# Fitting a nanobody to a Nif11 domain surface

The site on the Nif11 domain-containing protein from Pigmentiphaga litoralis posed a problem of mixed chemistry. Its helices and adjoining loops presented a patch of alanine, leucine and valine among polar and charged residues. A binder had to cover the nonpolar surface while leaving those neighbors with water or suitable partners.

Target sequence: MSQQHVQAFFRLLHDDPHLAERVHDIPDAADAPNRLLEIAASVGLPFTLRELYAERDRDRDAFQSCVPAILRRMT

Starting nanobody (VHH): QVQLQESGGGLVQAGGSLRLSCAASGTIYTKVTDGWYRQAPGKQREWVAGIAGKDITFYADFVKGRFTISRDNAKNTVFLQMNSLKPEDTAVYYCNRVAYDEIPPLGPWGKGTQVTVSS

Modelled complex:
Amino acid sequence: MSQQHVQAFFRLLHDDPHLAERVHDIPDAADAPNRLLEIAASVGLPFTLRELYAERDRDRDAFQSCVPAILRRMT
Amino acid sequence: QVQLQESGGGLVQAGGSLRLSCAASGTIYTKVTDGWYRQAPGKQREWVAGIAGKDITFYADFVKGRFTISRDNAKNTVFLQMNSLKPEDTAVYYCNRVAYDEIPPLGPWGKGTQVTVSS
């Protein structure tokens, strides 16, 4: 279940300030969702946008605290 | 040239236990994600369990508390303790490692280790 990868990635962001900085530095542009997916894959935790949004629906607080503002506006 | 080597598989009756090992050669990294995967004949390879960073462990839903992933950094080895085995767990088990601050080890999958669970 790849929602487990999303949850693990959010935990890793909490524990790894350098990785968190990479996520916060994602430019506010149309490709920001893909850049988040690429960062997650680069640390061995790949997931899709569908799985990311499923995690948003499961735990909105974790999602809002971890992702760039543009991703919070996506439907 | 050996990158990852899986071992510890075998034939076991349902309800039994096995401990799989994944020995990595080369540099010891502290920023890695290690994963166990499995593939039954005619099926796609599926993720089983992972350990990211220092101690973030996570599991596929079908594991349901039966398996435990762990890591021994001194030996550069990852383990999968498999308890309460079911015939559905029959598969070749593989490990893989991603090092996210160094050159990624995206090489091909190893040979794996066969786990066969009889009813």

All structures and binding effects described here were computed and would need experimental testing. Residues are numbered sequentially along each chain, without an antibody numbering scheme.

In the starting model, the binder's CDR2 placed I56 against target A8, R11 and L12, and F58 against target H5, A8 and L45. In CDR3, V98 covered target V43 and G44, and Y100 met target L12 and V43. In CDR1, T33 hydrogen-bonded to the backbone of target V43, and K31 formed a salt bridge with target D16. Framework residues W47 and D61 both reached target Q4. This nanobody was the first working design.

## 1. Positions 58, 59 and 100

Substituting F to V at position 58, Y to L at position 59 and Y to N at position 100 sharply decreased predicted affinity. The variant had no reliable placement on the target, so its contacts were unknown. Binder F58 and Y100 had covered nonpolar surface, whereas Y59 had only grazed target Q4. Losing the two interface rings was a plausible cause, although their effects were not separated.

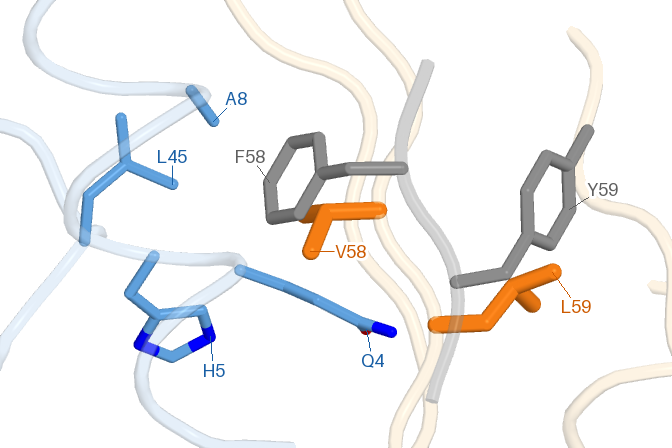
F to V at position 58 and Y to L at position 59, with old side chains gray, new ones orange, and target Q4, H5, A8 and L45 blue. Dashes in these pictures mark polar contacts in a single prediction; the discussion ignores those that don't recur across predictions.

## 2. Positions 56 and 100

With I to Q at position 56 and Y to K at position 100, predicted binding was much weaker. Both original residues had rested against target L12, and no dependable complex emerged without them. An amide and a charged amine probably made poor covers for a leucine, since both are costly to remove from water.

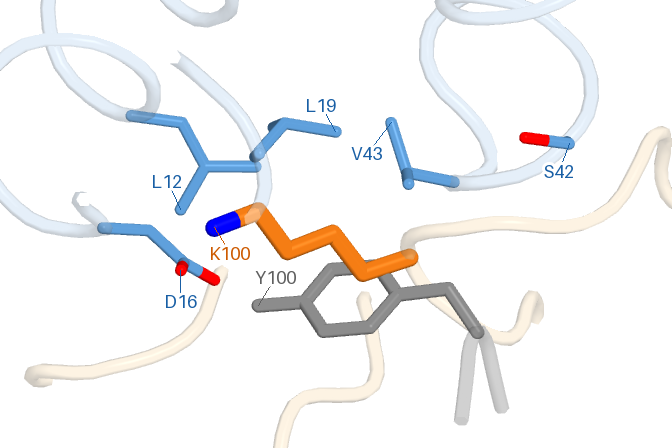
Y to K at position 100, overlaid on the earlier design's pose, with target L12, D16, L19, S42 and V43.

## 3. Positions 52, 53 and 59

The combination of A to Y at position 52, G to T at position 53 and Y to L at position 59 was strongly disfavored by the calculation. Binder A52 and G53 had lightly touched target L45 and L12, respectively. Larger residues may have crowded this part of CDR2, but the variant's position was too uncertain to identify a clash.

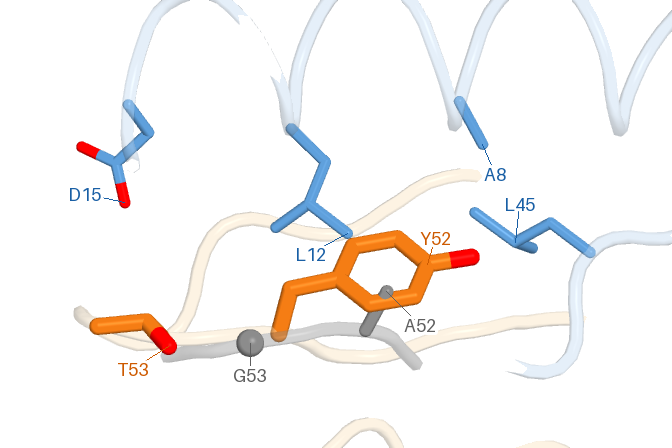
A to Y at position 52 and G to T at position 53, with target A8, L12, D15 and L45.

## 4. Positions 33 and 98

T to S at position 33 and V to I at position 98 greatly reduced predicted binding. The original residues had both lain against the target around V43 and G44. Serine kept a hydroxyl and isoleucine added just one carbon, yet no trustworthy binding mode remained. This suggested a close steric fit at one or both positions.

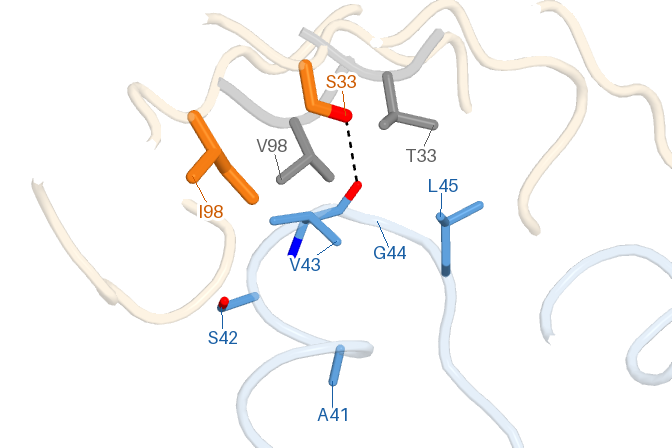
T to S at position 33 and V to I at position 98, with target A41, S42, V43, G44 and L45.

## 5. Positions 33, 58 and 100

After T to R at position 33, F to I at position 58 and Y to F at position 100, predicted affinity fell steeply. The new contacts could not be assigned. A long, charged arginine seemed unlikely to reproduce the hydrogen bond from binder T33 to the target backbone, although losing the ring at 58 or the hydroxyl at 100 could also have mattered.

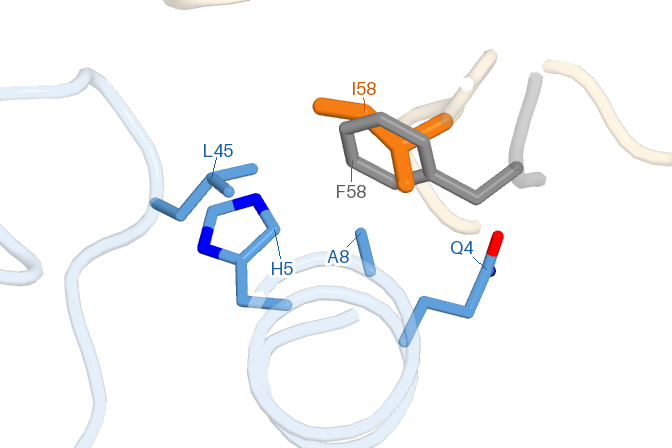
F to I at position 58, with target Q4, H5, A8 and L45.

## 6. Positions 58 and 98

The variant carrying F to Y at position 58 and V to L at position 98 had far weaker predicted binding and no well-defined orientation. Tyrosine added a hydroxyl to a ring that had faced target H5, A8 and L45, while leucine changed the length and branching beside target V43 and G44. Either modest change might have spoiled a snug fit.

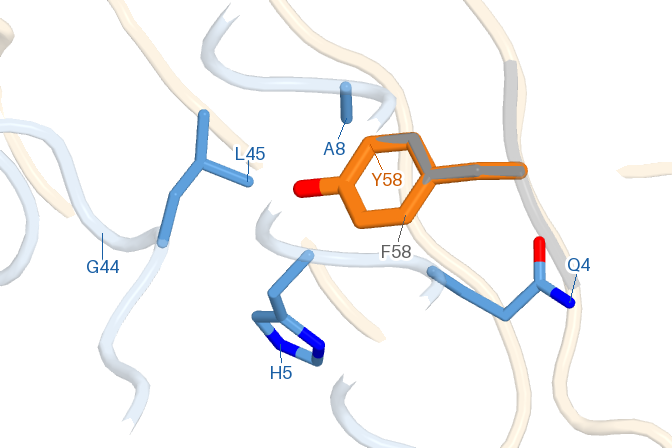
F to Y at position 58, overlaid on the earlier design's pose, with target Q4, H5, A8, G44 and L45.

## 7. Positions 31, 33 and 100

K to L at position 31, T to S at position 33 and Y to E at position 100 were together heavily disfavored by the calculation. No convincing complex was found. Leucine could not preserve the salt bridge to target D16, and glutamate put a charge where a ring had covered target L12 and V43. Both were plausible penalties.

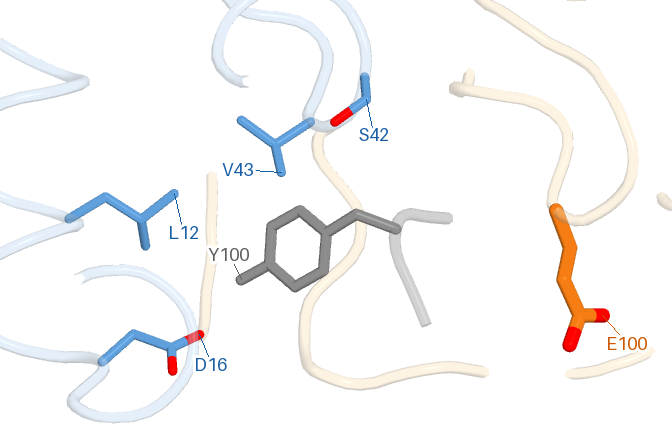
Y to E at position 100, overlaid on the earlier design's pose, with target L12, D16, S42 and V43.

## 8. Positions 52, 57 and 98

Substituting A to P at position 52, T to V at position 57 and V to A at position 98 produced a large decrease in predicted affinity. The bound arrangement was unresolved. Proline may have distorted CDR2, and alanine offered less surface to target V43 and G44. Binder T57 had only brushed target R11.

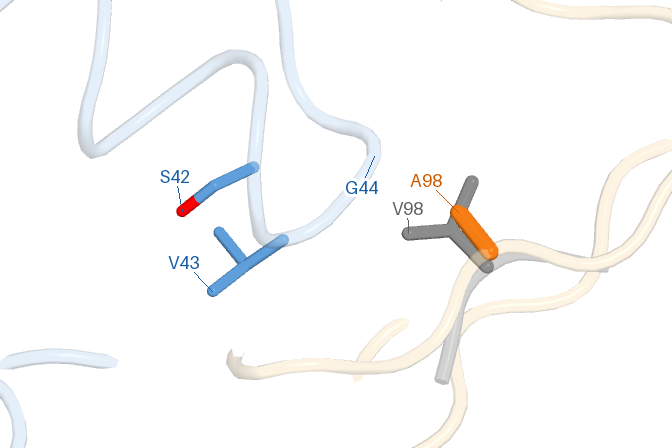
V to A at position 98, overlaid on the earlier design's pose, with target S42, V43 and G44.

## 9. Positions 57 and 106

With T to E at position 57 and L to V at position 106, predicted binding improved. Binder E57, like the threonine, made only marginal contact with target R11, and position 106 had no persistent target contact before or after. Attraction between glutamate and arginine was conceivable, but the contacts did not explain the gain. Both substitutions entered the working design.

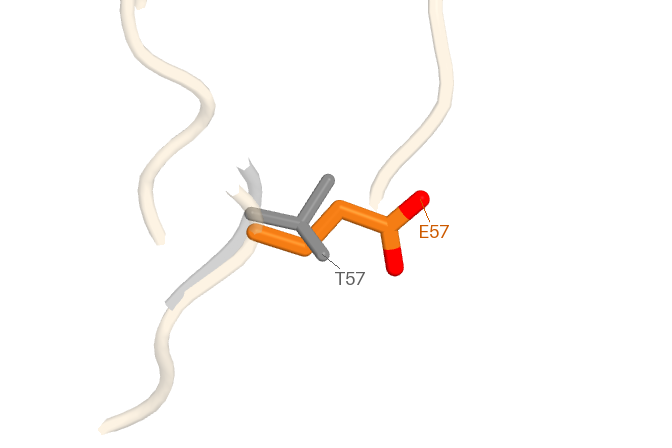
T to E at position 57, with no target residue near enough to be drawn.

## 10. Positions 53, 59 and 103

G to Y at position 53, Y to K at position 59 and I to E at position 103 greatly weakened predicted binding. Binder Y53 lay against target L12, D16 and V43 and hydrogen-bonded to D16, while neighboring K54 gained contacts with target L12 and D15. Binder K59 stayed peripheral, and E103 found no lasting partner.

Binder T33 and A52 both lost contact with target L45. That may have offset the gains, but the contacts did not clearly account for so large a decline.

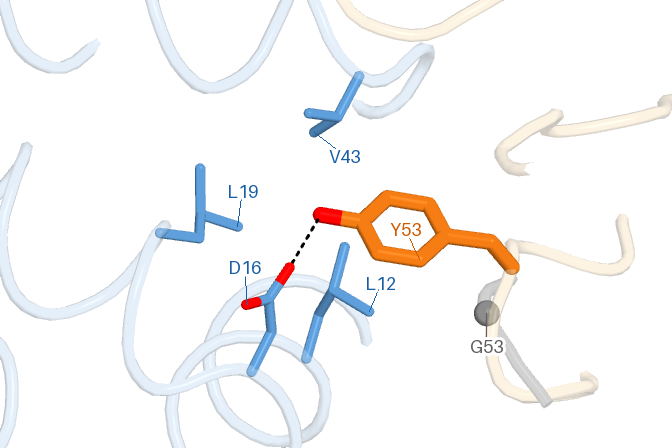
G to Y at position 53, with target L12, D16, L19 and V43.

## 11. Positions 56 and 101

Pairing I to M at position 56 with D to S at position 101 sharply reduced predicted binding. Methionine still met target A8 and R11 but no longer covered L12, and position 101 remained without a regular partner. Binder W47 gained a hydrogen bond to target H5, while binder A52 and F58 lost contact with target L45 and Q4, respectively. Branched isoleucine may have seated CDR2 better than flexible methionine.

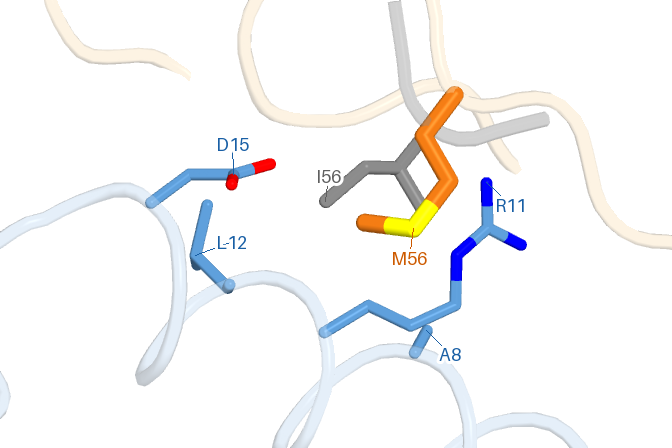
I to M at position 56, with target A8, R11, L12 and D15.

## 12. Positions 53, 103 and 107

G to Y at position 53, I to E at position 103 and G to S at position 107 increased predicted affinity. Binder Y53 covered target L12 and D16, where glycine had offered little. Binder E103 formed a salt bridge with target R22, and S107 made no persistent target contact. Binder K54 settled against target L12 and D15, and the close approach of like charges between binder D55 and target D15 disappeared. These changes apparently outweighed losing the binder's K31 salt bridge and its T33 contact with target L45.

Variant 10 shared two of these substitutions, so keeping Y59, adding S107 or both made the difference. All three substitutions joined the working design.

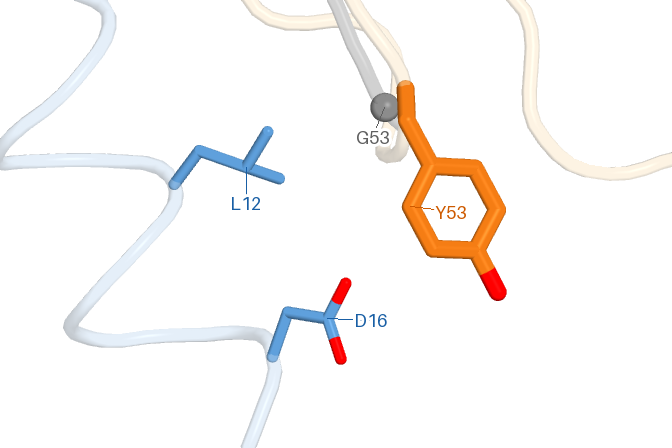
G to Y at position 53, with target L12 and D16.

## 13. Positions 53 and 58

Y to G at position 53 and F to G at position 58 weakened predicted binding. The first ring had covered target L12 and D16, and the second target Q4, H5, A8 and L45. The glycines only skimmed L12 and Q4. Binder K54 lost its contacts, and E57 lost a backbone hydrogen bond to target R11. The binder's K31 salt bridge returned, along with the like-charge pairing at D55, and apparently could not make up for the lost coverage.

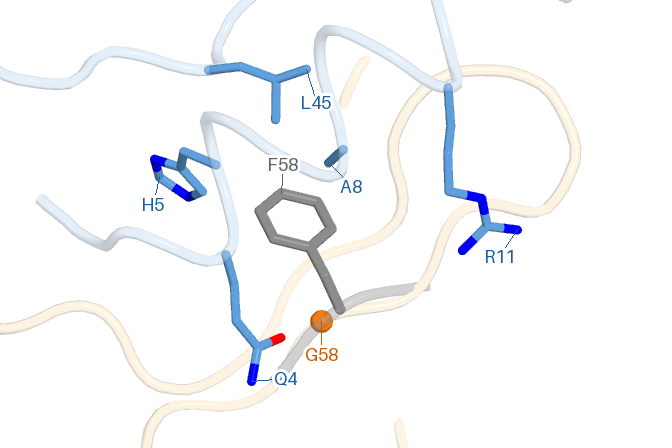
F to G at position 58, with target Q4, H5, A8, R11 and L45.

## 14. Positions 30, 53 and 99

The variant with T to S at position 30, Y to G at position 53 and A to V at position 99 was disfavored by the calculation. The close contacts of binder Y53 and K54 were lost, although binder K31 and T33 regained target D16 and L45, and W47 reached target M1. Positions 30 and 99 had no steady partners in either form, which pointed to the missing tyrosine without isolating it.

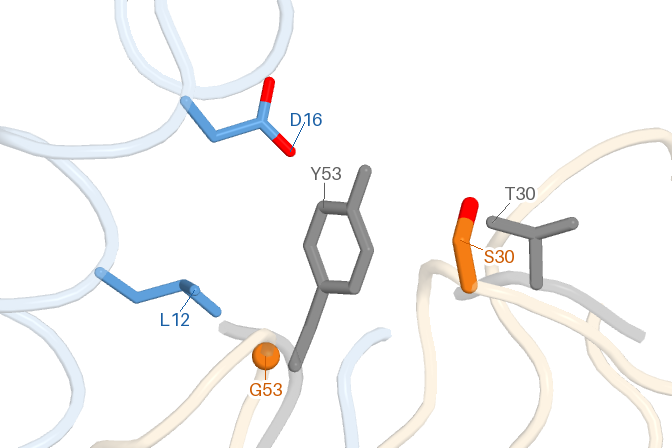
Y to G at position 53 and T to S at position 30, with target L12 and D16.

## 15. Positions 31 and 52

Following K to I at position 31 and A to I at position 52, predicted affinity dropped steeply, and the binder could not be placed reliably. In the working design, K31 had only grazed target H18, whereas A52 had sat directly against target L45. Crowding at position 52 therefore seemed the likelier explanation.

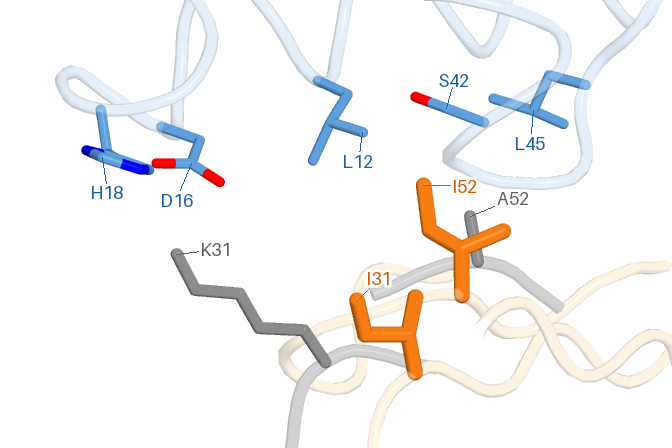
A to I at position 52 and K to I at position 31, with target L12, D16, H18, S42 and L45.

## 16. Positions 33, 54 and 105

T to N at position 33, K to Y at position 54 and P to L at position 105 left predicted binding much weaker, with no credible bound geometry. All three original residues had engaged the target: T33 at V43 and G44, K54 at L12 and D15, and P105 at S42. Altered hydrogen-bond geometry, added bulk or a looser CDR3 could each have contributed.

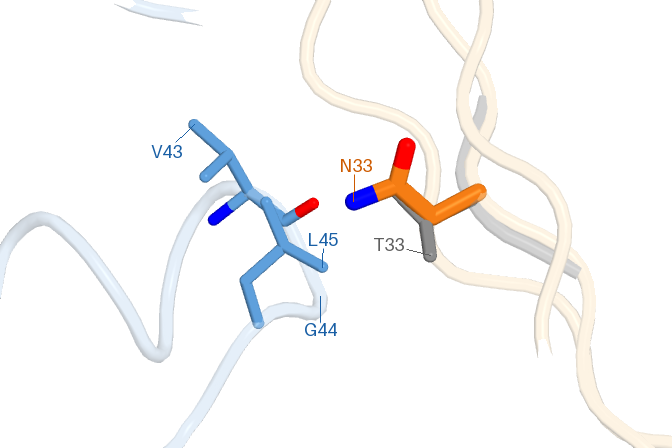
T to N at position 33, overlaid on the earlier design's pose, with target V43, G44 and L45.

## The final design and what the predictions favored

Variant 12 was the best overall, with much stronger predicted binding than the starting nanobody. It carried E57 and V106 from variant 9, together with Y53, E103 and S107.

Final sequence: QVQLQESGGGLVQAGGSLRLSCAASGTIYTKVTDGWYRQAPGKQREWVAGIAYKDIEFYADFVKGRFTISRDNAKNTVFLQMNSLKPEDTAVYYCNRVAYDEEPPVSPWGKGTQVTVSS

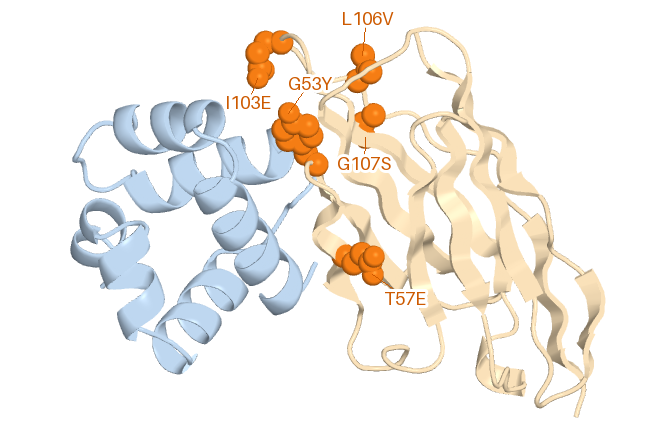
The final complex, with the target pale blue, the binder pale orange and side chains that differ from the start as orange spheres.

The predictions favored closely fitted cover for the target's nonpolar patch. CDR2 supplied small A52 against target L45, aromatic Y53 and branched I56 around target L12, and the F58 ring over target H5, A8 and L45. Binder V98 and Y100 covered target G44 and V43, while compact, polar T33 bonded to the target backbone.

Around that center, the favored design paired acidic E103 with target R22, E57 with target R11 through a backbone hydrogen bond, and D61 with target Q4. Binder W47, K54 and P105 extended the contact surface.

The calculations disfavored variants that enlarged A52, reshaped T33, I56, F58 or V98, or replaced Y59 or Y100, even conservatively. Because substitutions always came in groups, these preferences remained inferences. They favored preserving the shape of the nonpolar center, keeping new charges out of it, and adding aromatic contact and complementary charge at its edges.